User: The target is a peptidase metallopeptidase domain-containing protein from Panagrolaimus davidi, possibly just one domain of it.

Target sequence: MAEPRCGASDIQEIVDLNYIPWTNENISYAIEKTFSLNMPISEVRQVIRESLDLWSKYIPRNFIEIDNFDAADIKISSQNNFDKNEVANANSKGTLVFDKKLKWKRYKIGETEIPDTLDILAVTVHEIGHILGLKHLSTQETNMKPNFYHFFDLNNVYIQPFIFAADIQSIQSIYGEKKN

Starting minibinder: MELPEGFKAFSVFENKKTGILYISALYKDEDGNLIDIRLAYSLKTKKIVYRKAGDVPEEVIEDAIESAKEIQEQ

Predicted starting complex, target first:
């Protein structure tokens, strides 16, 4: 059985070294009103906020939820049936889509991994990386692995996502450092 | 907080229940090589529980651990 993966392409593209996906300090996001996963929308909203906060700690960008989906910079939705083993997909034009048929779970620190569940926080952190302009990596400790980082320790106990140093360097190379 | 010499990026997470610091760092050696450092350090036993750091001097590992402790004390 193939491991879950992000739907974004692994193909390396020519990068415009002067291209910054998000030039405004404040970046809006909205969750589609028909958004539906196997968990309460209030939990999804918390996961989105937490994931954005992790990234915003390192760059001079703020994320602000708004009600008007069509006006939002980042548009978050869910849909049925991705390709084969793909579970989510995002791009630097601001779309983030989850596969609504899968068993999503918001793990808490200390919980033991449950088979056939997907760590929604780890996936969301990864997908926000794509929105911010990051590509897949598979040769370093990184949030941007195509199959997602596995945030459980050697005893199979959850330790919660954080932003890896390689990803901090990558995101800051695009946006600069956060001003204190 | 200023990073120790050679460190280009640094991230730490503490599991308060277990007392383990999870450390992610990028270190640039004198030859310009970027080395990806991952450590898990127990505050309770004062030992490294997990180490993936390539071939860096022990002083670099010690600097990473001390920096992680300082960050968590804030």

All structures and outcomes here are computed, not measured.

Does the binder replacement F13L push predicted affinity up or down?

Model: Up. On the binder's first strand, F13 lies against the target's I109, Q160 and F162. Leucine gives up I109 but keeps the others, and binder S11 now reaches F162 too. The smaller hydrophobic side chain may let the strand settle more snugly. F13L enters the running best.

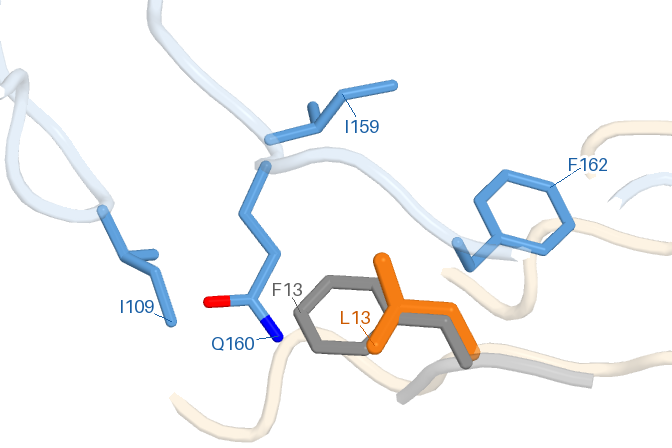
F13L near target I109, Q160 and F162, with the old side chain gray, the new one orange and target residues blue. Dashes in these pictures mark polar contacts in a single prediction; the description keeps to bonds found in a majority of the models.

User: How does S11R affect the computed favourability of binding?

Model: It falls sharply, and the model cannot place the binder reliably. Binder S11 hydrogen-bonds to the backbone of target I163 and rests against F162. A long, charged arginine probably cannot fit so near the target's main chain. Serine stays.

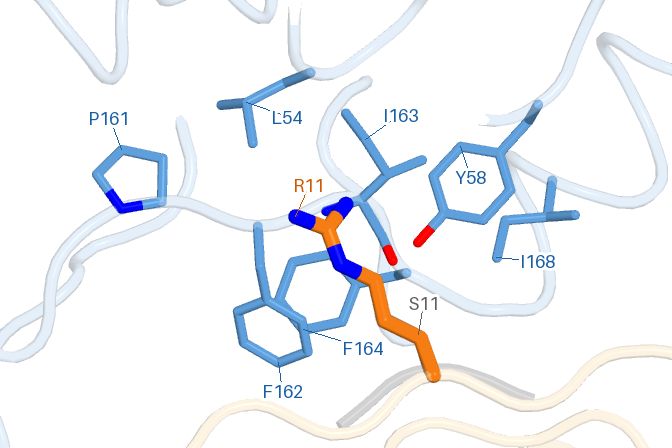
S11R laid onto the earlier pose, near target F162, I163 and F164.

User: Sort S11T/L13H/V49L into a bin: predicted stronger binder, weaker binder, or no change.

Model: Much weaker in the prediction, with no dependable pose. Threonine adds a methyl beside the bond to target I163, and histidine brings polarity to the contact with F162. Binder V49, on the fourth strand, only grazes target L154. The blame cannot be divided, and none is kept.

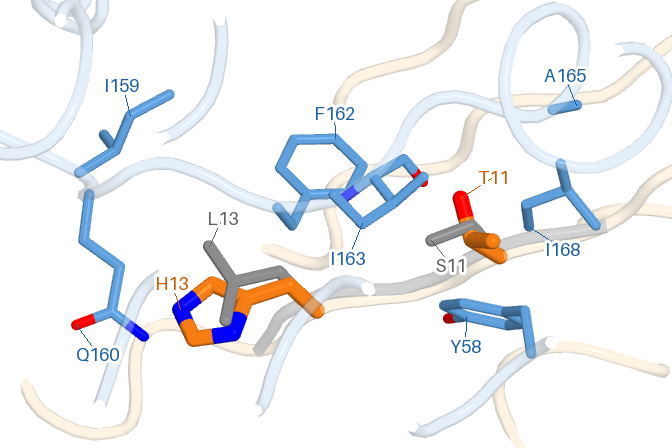
S11T/L13H laid onto the earlier pose, near target Q160, F162 and I163.

User: Would S11W/L13Y/D36K raise or lower modelled affinity?

Model: Lower it greatly, leaving the binding geometry uncertain. Large rings replace the compact side chains beside target F162. On the binder's third strand, lysine reverses the charge of D36, which hydrogen-bonds to the backbone of target E141. Any of these could be responsible, and all are dropped.

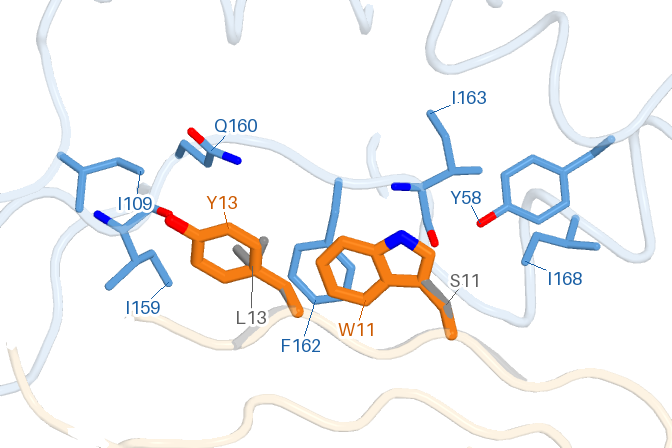
S11W/L13Y laid onto the earlier pose, near target Q160, F162 and I163.

User: What happens to the predicted favourability of binding with Y22W?

Model: It drops steeply. Y22, on the binder's second strand, nestles against target I159 and F162. Tryptophan could suit such hydrophobic neighbours, but this variant yields no trustworthy pose to explain the loss. The running best keeps tyrosine.

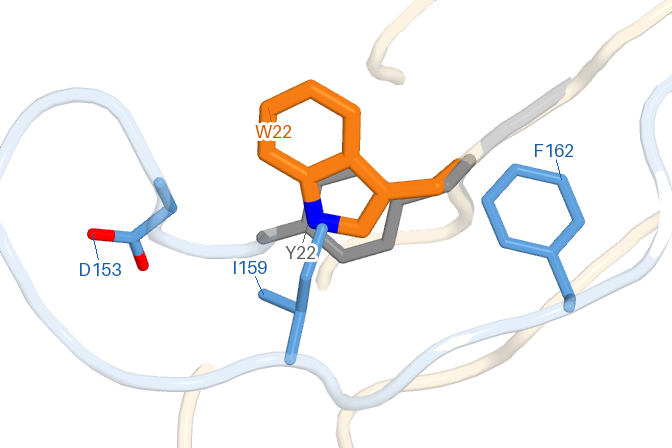
Y22W near target D153, I159 and F162.

User: Is K8E/S11Y/S24D expected to bind more strongly, more weakly, or about the same?

Model: Far more weakly, by prediction, with no convincing placement. Binder K8 only brushes target Q169, but S24 sits against F162 and F164 and hydrogen-bonds to the backbone of A165. Both serines anchoring the binder to this stretch of backbone are replaced, so crowding or a buried charge is plausible, though neither is isolated. The variant is discarded.

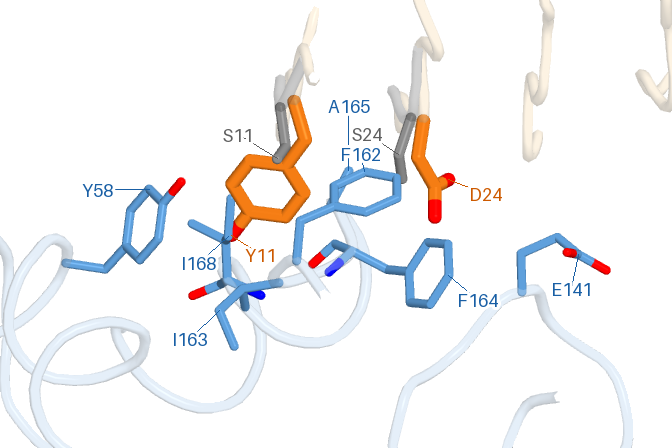
S11Y/S24D laid onto the earlier pose, near target F162, I163, F164 and A165.

User: Which way does D36E move computed affinity?

Model: Far down. Glutamate keeps the charge but loses aspartate's hydrogen bond to the target E141 backbone, merely skimming T139, Q140, E141 and A166. Binder R38 also loses its hydrogen bond to target Y149. The extra methylene probably carries the carboxylate past its partner, so D36 remains.

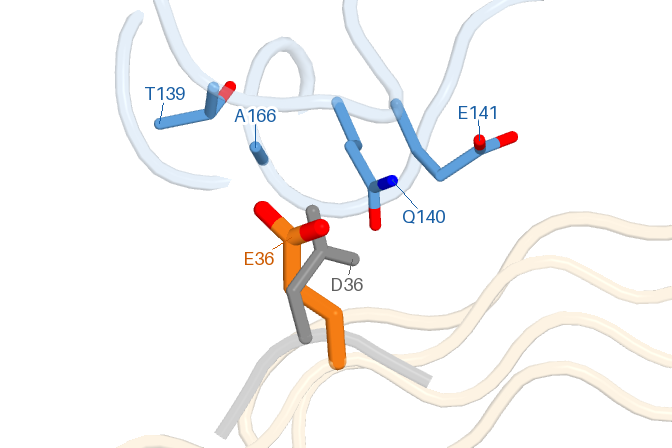
D36E near target T139, Q140, E141 and A166.

User: How is the modelled favourability of binding affected by A40V?

Model: It goes up. Neither residue at this third-strand position touches the target consistently, and the bond from binder R38 to target Y149 disappears, so the contacts do not explain the gain. Valine favours strands and may steady the binder's sheet. A40V joins the running best.

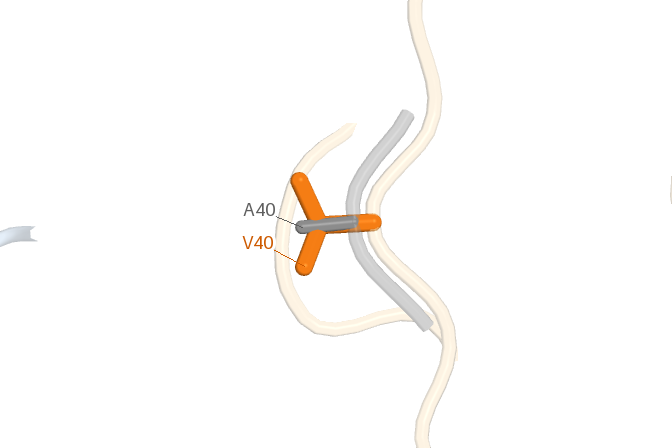
A40V, with no target residue close enough to be drawn.

User: With V40 in place, where does Y22W fall: predicted stronger, weaker, or unchanged?

Model: Weaker, according to the model. Tryptophan retains the contacts with target I159 and F162 and adds D153, but binder R38 loses touch with target F164. The larger ring may gain surface at the expense of the fit nearby. It is not adopted here.

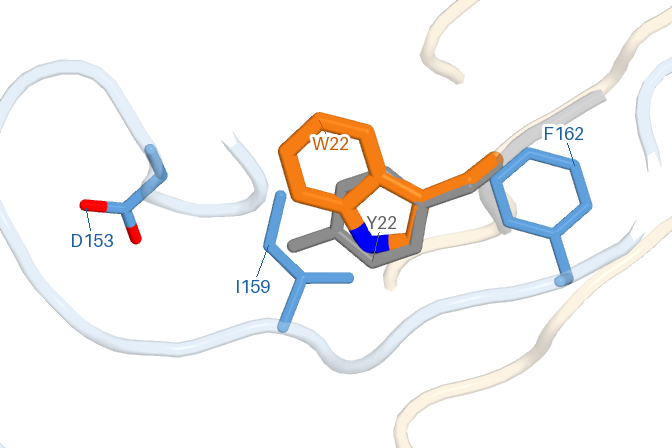
Y22W near target D153, I159 and F162.

User: Does R38E send predicted affinity up or down?

Model: Down, by a lot. R38, on the binder's third strand, forms a salt bridge with target E141. Glutamate still touches E141 and F164, but the bridge is gone, and binder S11 slips off target F162. Repulsion between neighbouring carboxylates is a likely cause. Arginine stays.

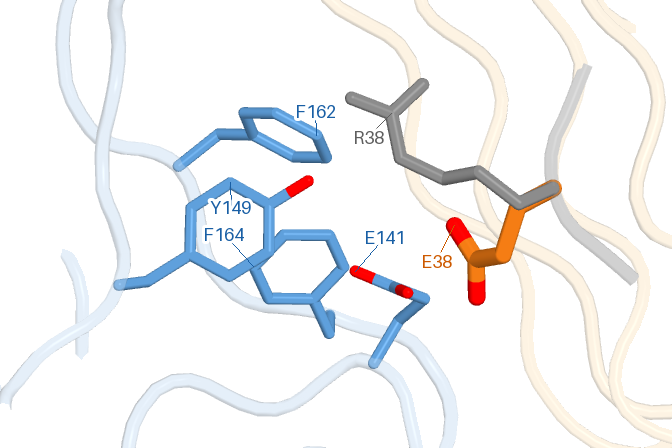
R38E near target E141, Y149, F162 and F164.

User: What does P4R/Y22W/R38L do to the computed favourability of binding?

Model: It rises. Binder position 4, in a loop, makes no lasting target contact before or after. W22 again adds target D153 to I159 and F162, while L38 stays against E141 without the salt bridge or the F164 contact. That bridge is therefore dispensable in this combination. Since Y22W alone lowers predicted affinity, a shorter side chain at 38 may help accommodate it, but no variant separates this from P4R. All three enter the running best.

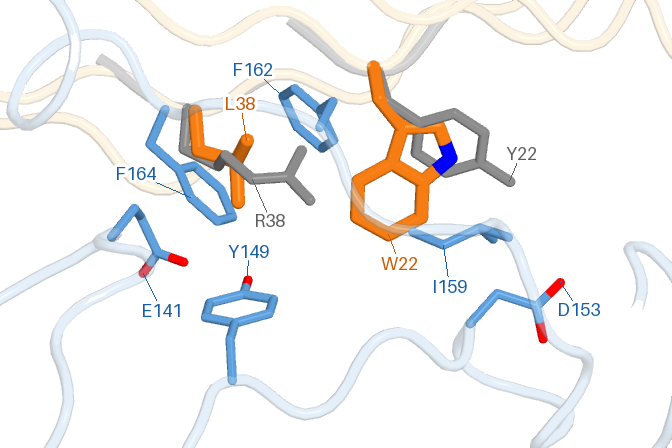
Y22W/R38L near target E141, D153, I159, F162 and F164.

User: Classify S11F: stronger, weaker, or no change in the prediction?

Model: Predicted to be much weaker, with no settled pose. Phenylalanine lacks the hydroxyl that can bond to the target I163 backbone, and it probably needs more room than the site offers. S11 is retained.

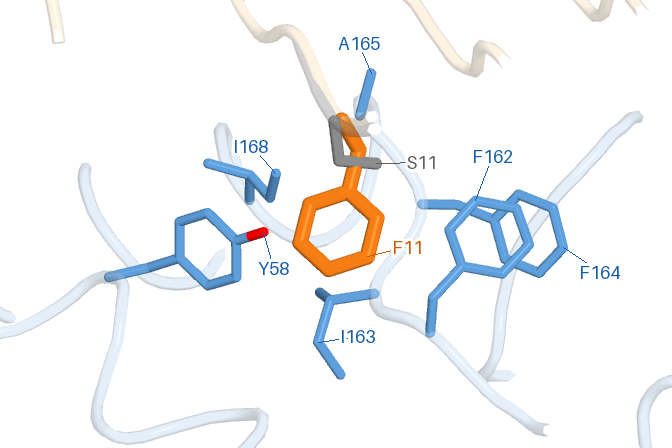
S11F laid onto the earlier pose, near target F162, I163 and I168.

User: Is affinity expected to rise or fall with S11G/L13I/L38V?

Model: It is expected to fall heavily. Binder G11 loses the hydrogen bond to target I163 and makes only glancing contact with F162, I163 and I168. Binder I13 and V38 keep their predecessors' partners, and L26 gains target A165 and A166. The missing bond is the obvious suspect, suggesting that smallness is not enough at 11, though the other replacements may contribute. None is carried forward.

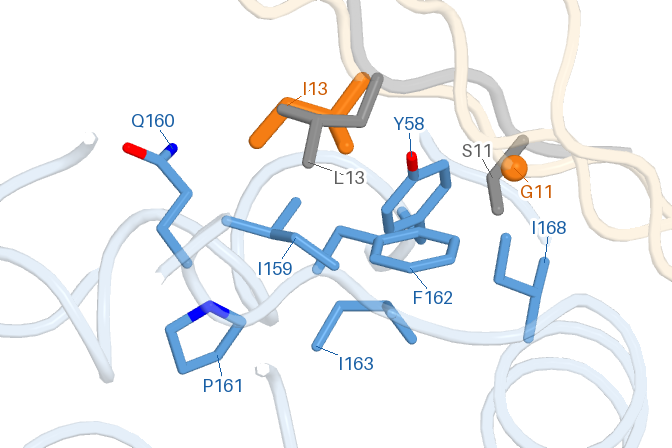
S11G/L13I near target Q160, F162, I163 and I168.

User: How does the modelled favourability of binding respond to K52H?

Model: It is essentially unaffected. K52, on the binder's fourth strand, forms a salt bridge with target E141. Histidine instead leans against E141 and hydrogen-bonds to it, apparently an even trade. The running best keeps lysine.

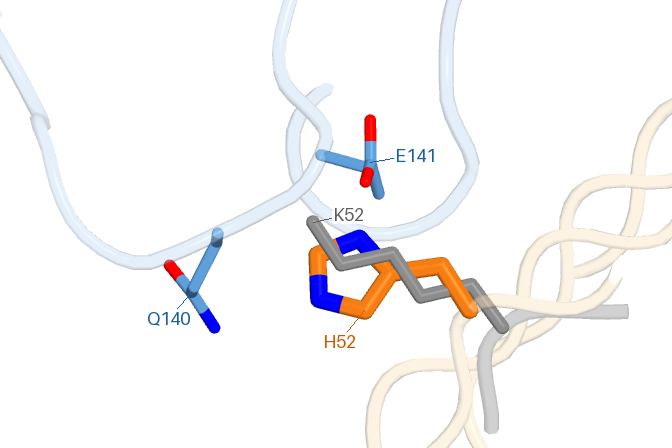
K52H near target Q140 and E141.

User: Which bin suits A9I/F10L/L38K: predicted stronger, weaker, or no change?

Model: Much weaker, the model predicts, and the pose is unresolved. Binder A9 fits against A165 and I168 in a target helix, which F10 only grazes. Isoleucine may crowd that spot, whereas lysine at 38 could in principle pair with target E141. Their separate effects are unknown, and all are dropped.

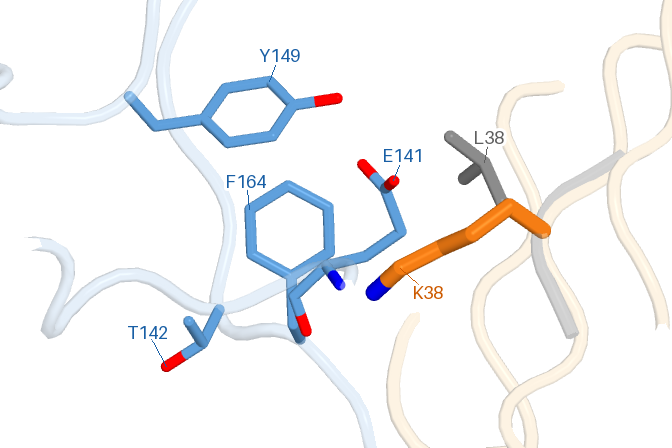
L38K laid onto the earlier pose, near target E141, Y149 and F164.

User: Which design is best overall, and what does this target want?

Model: The best is P4R/F13L/Y22W/R38L/A40V, predicted to bind far better than the start, with a confidently modelled interface.

Final sequence: MELREGFKAFSVLENKKTGILWISALYKDEDGNLIDILLVYSLKTKKIVYRKAGDVPEEVIEDAIESAKEIQEQ

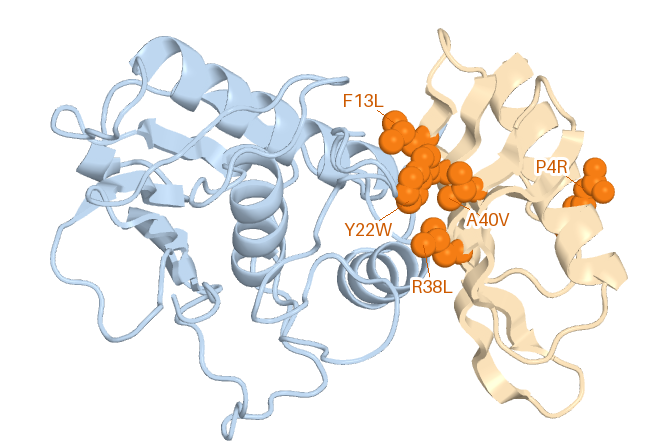
The final complex, with the target pale blue, the binder pale orange and side chains that differ from the start as orange spheres.

The predictions favor a binder sheet laid against the target's I159 to Q169 stretch, with small polar side chains reaching its backbone: S11 to target I163 and S24 to target A165. Every variant replacing S11 fares far worse, though only arginine and phenylalanine are tried alone.

Around target F162, they favor hydrophobic side chains, with leucine over phenylalanine at binder position 13 and an aromatic ring at 22. Tryptophan there comes out ahead only alongside P4R and R38L. Binder A9 and L26 cover the adjoining target helix, and valine is preferred to alanine at binder position 40 despite making no steady contact.

Near target E141, they favor the short aspartate at binder position 36, leucine at 38 in that same combination or otherwise arginine, and lysine or histidine at 52. The things to avoid are bulk at 11, a longer acid at 36 and negative charge at 38.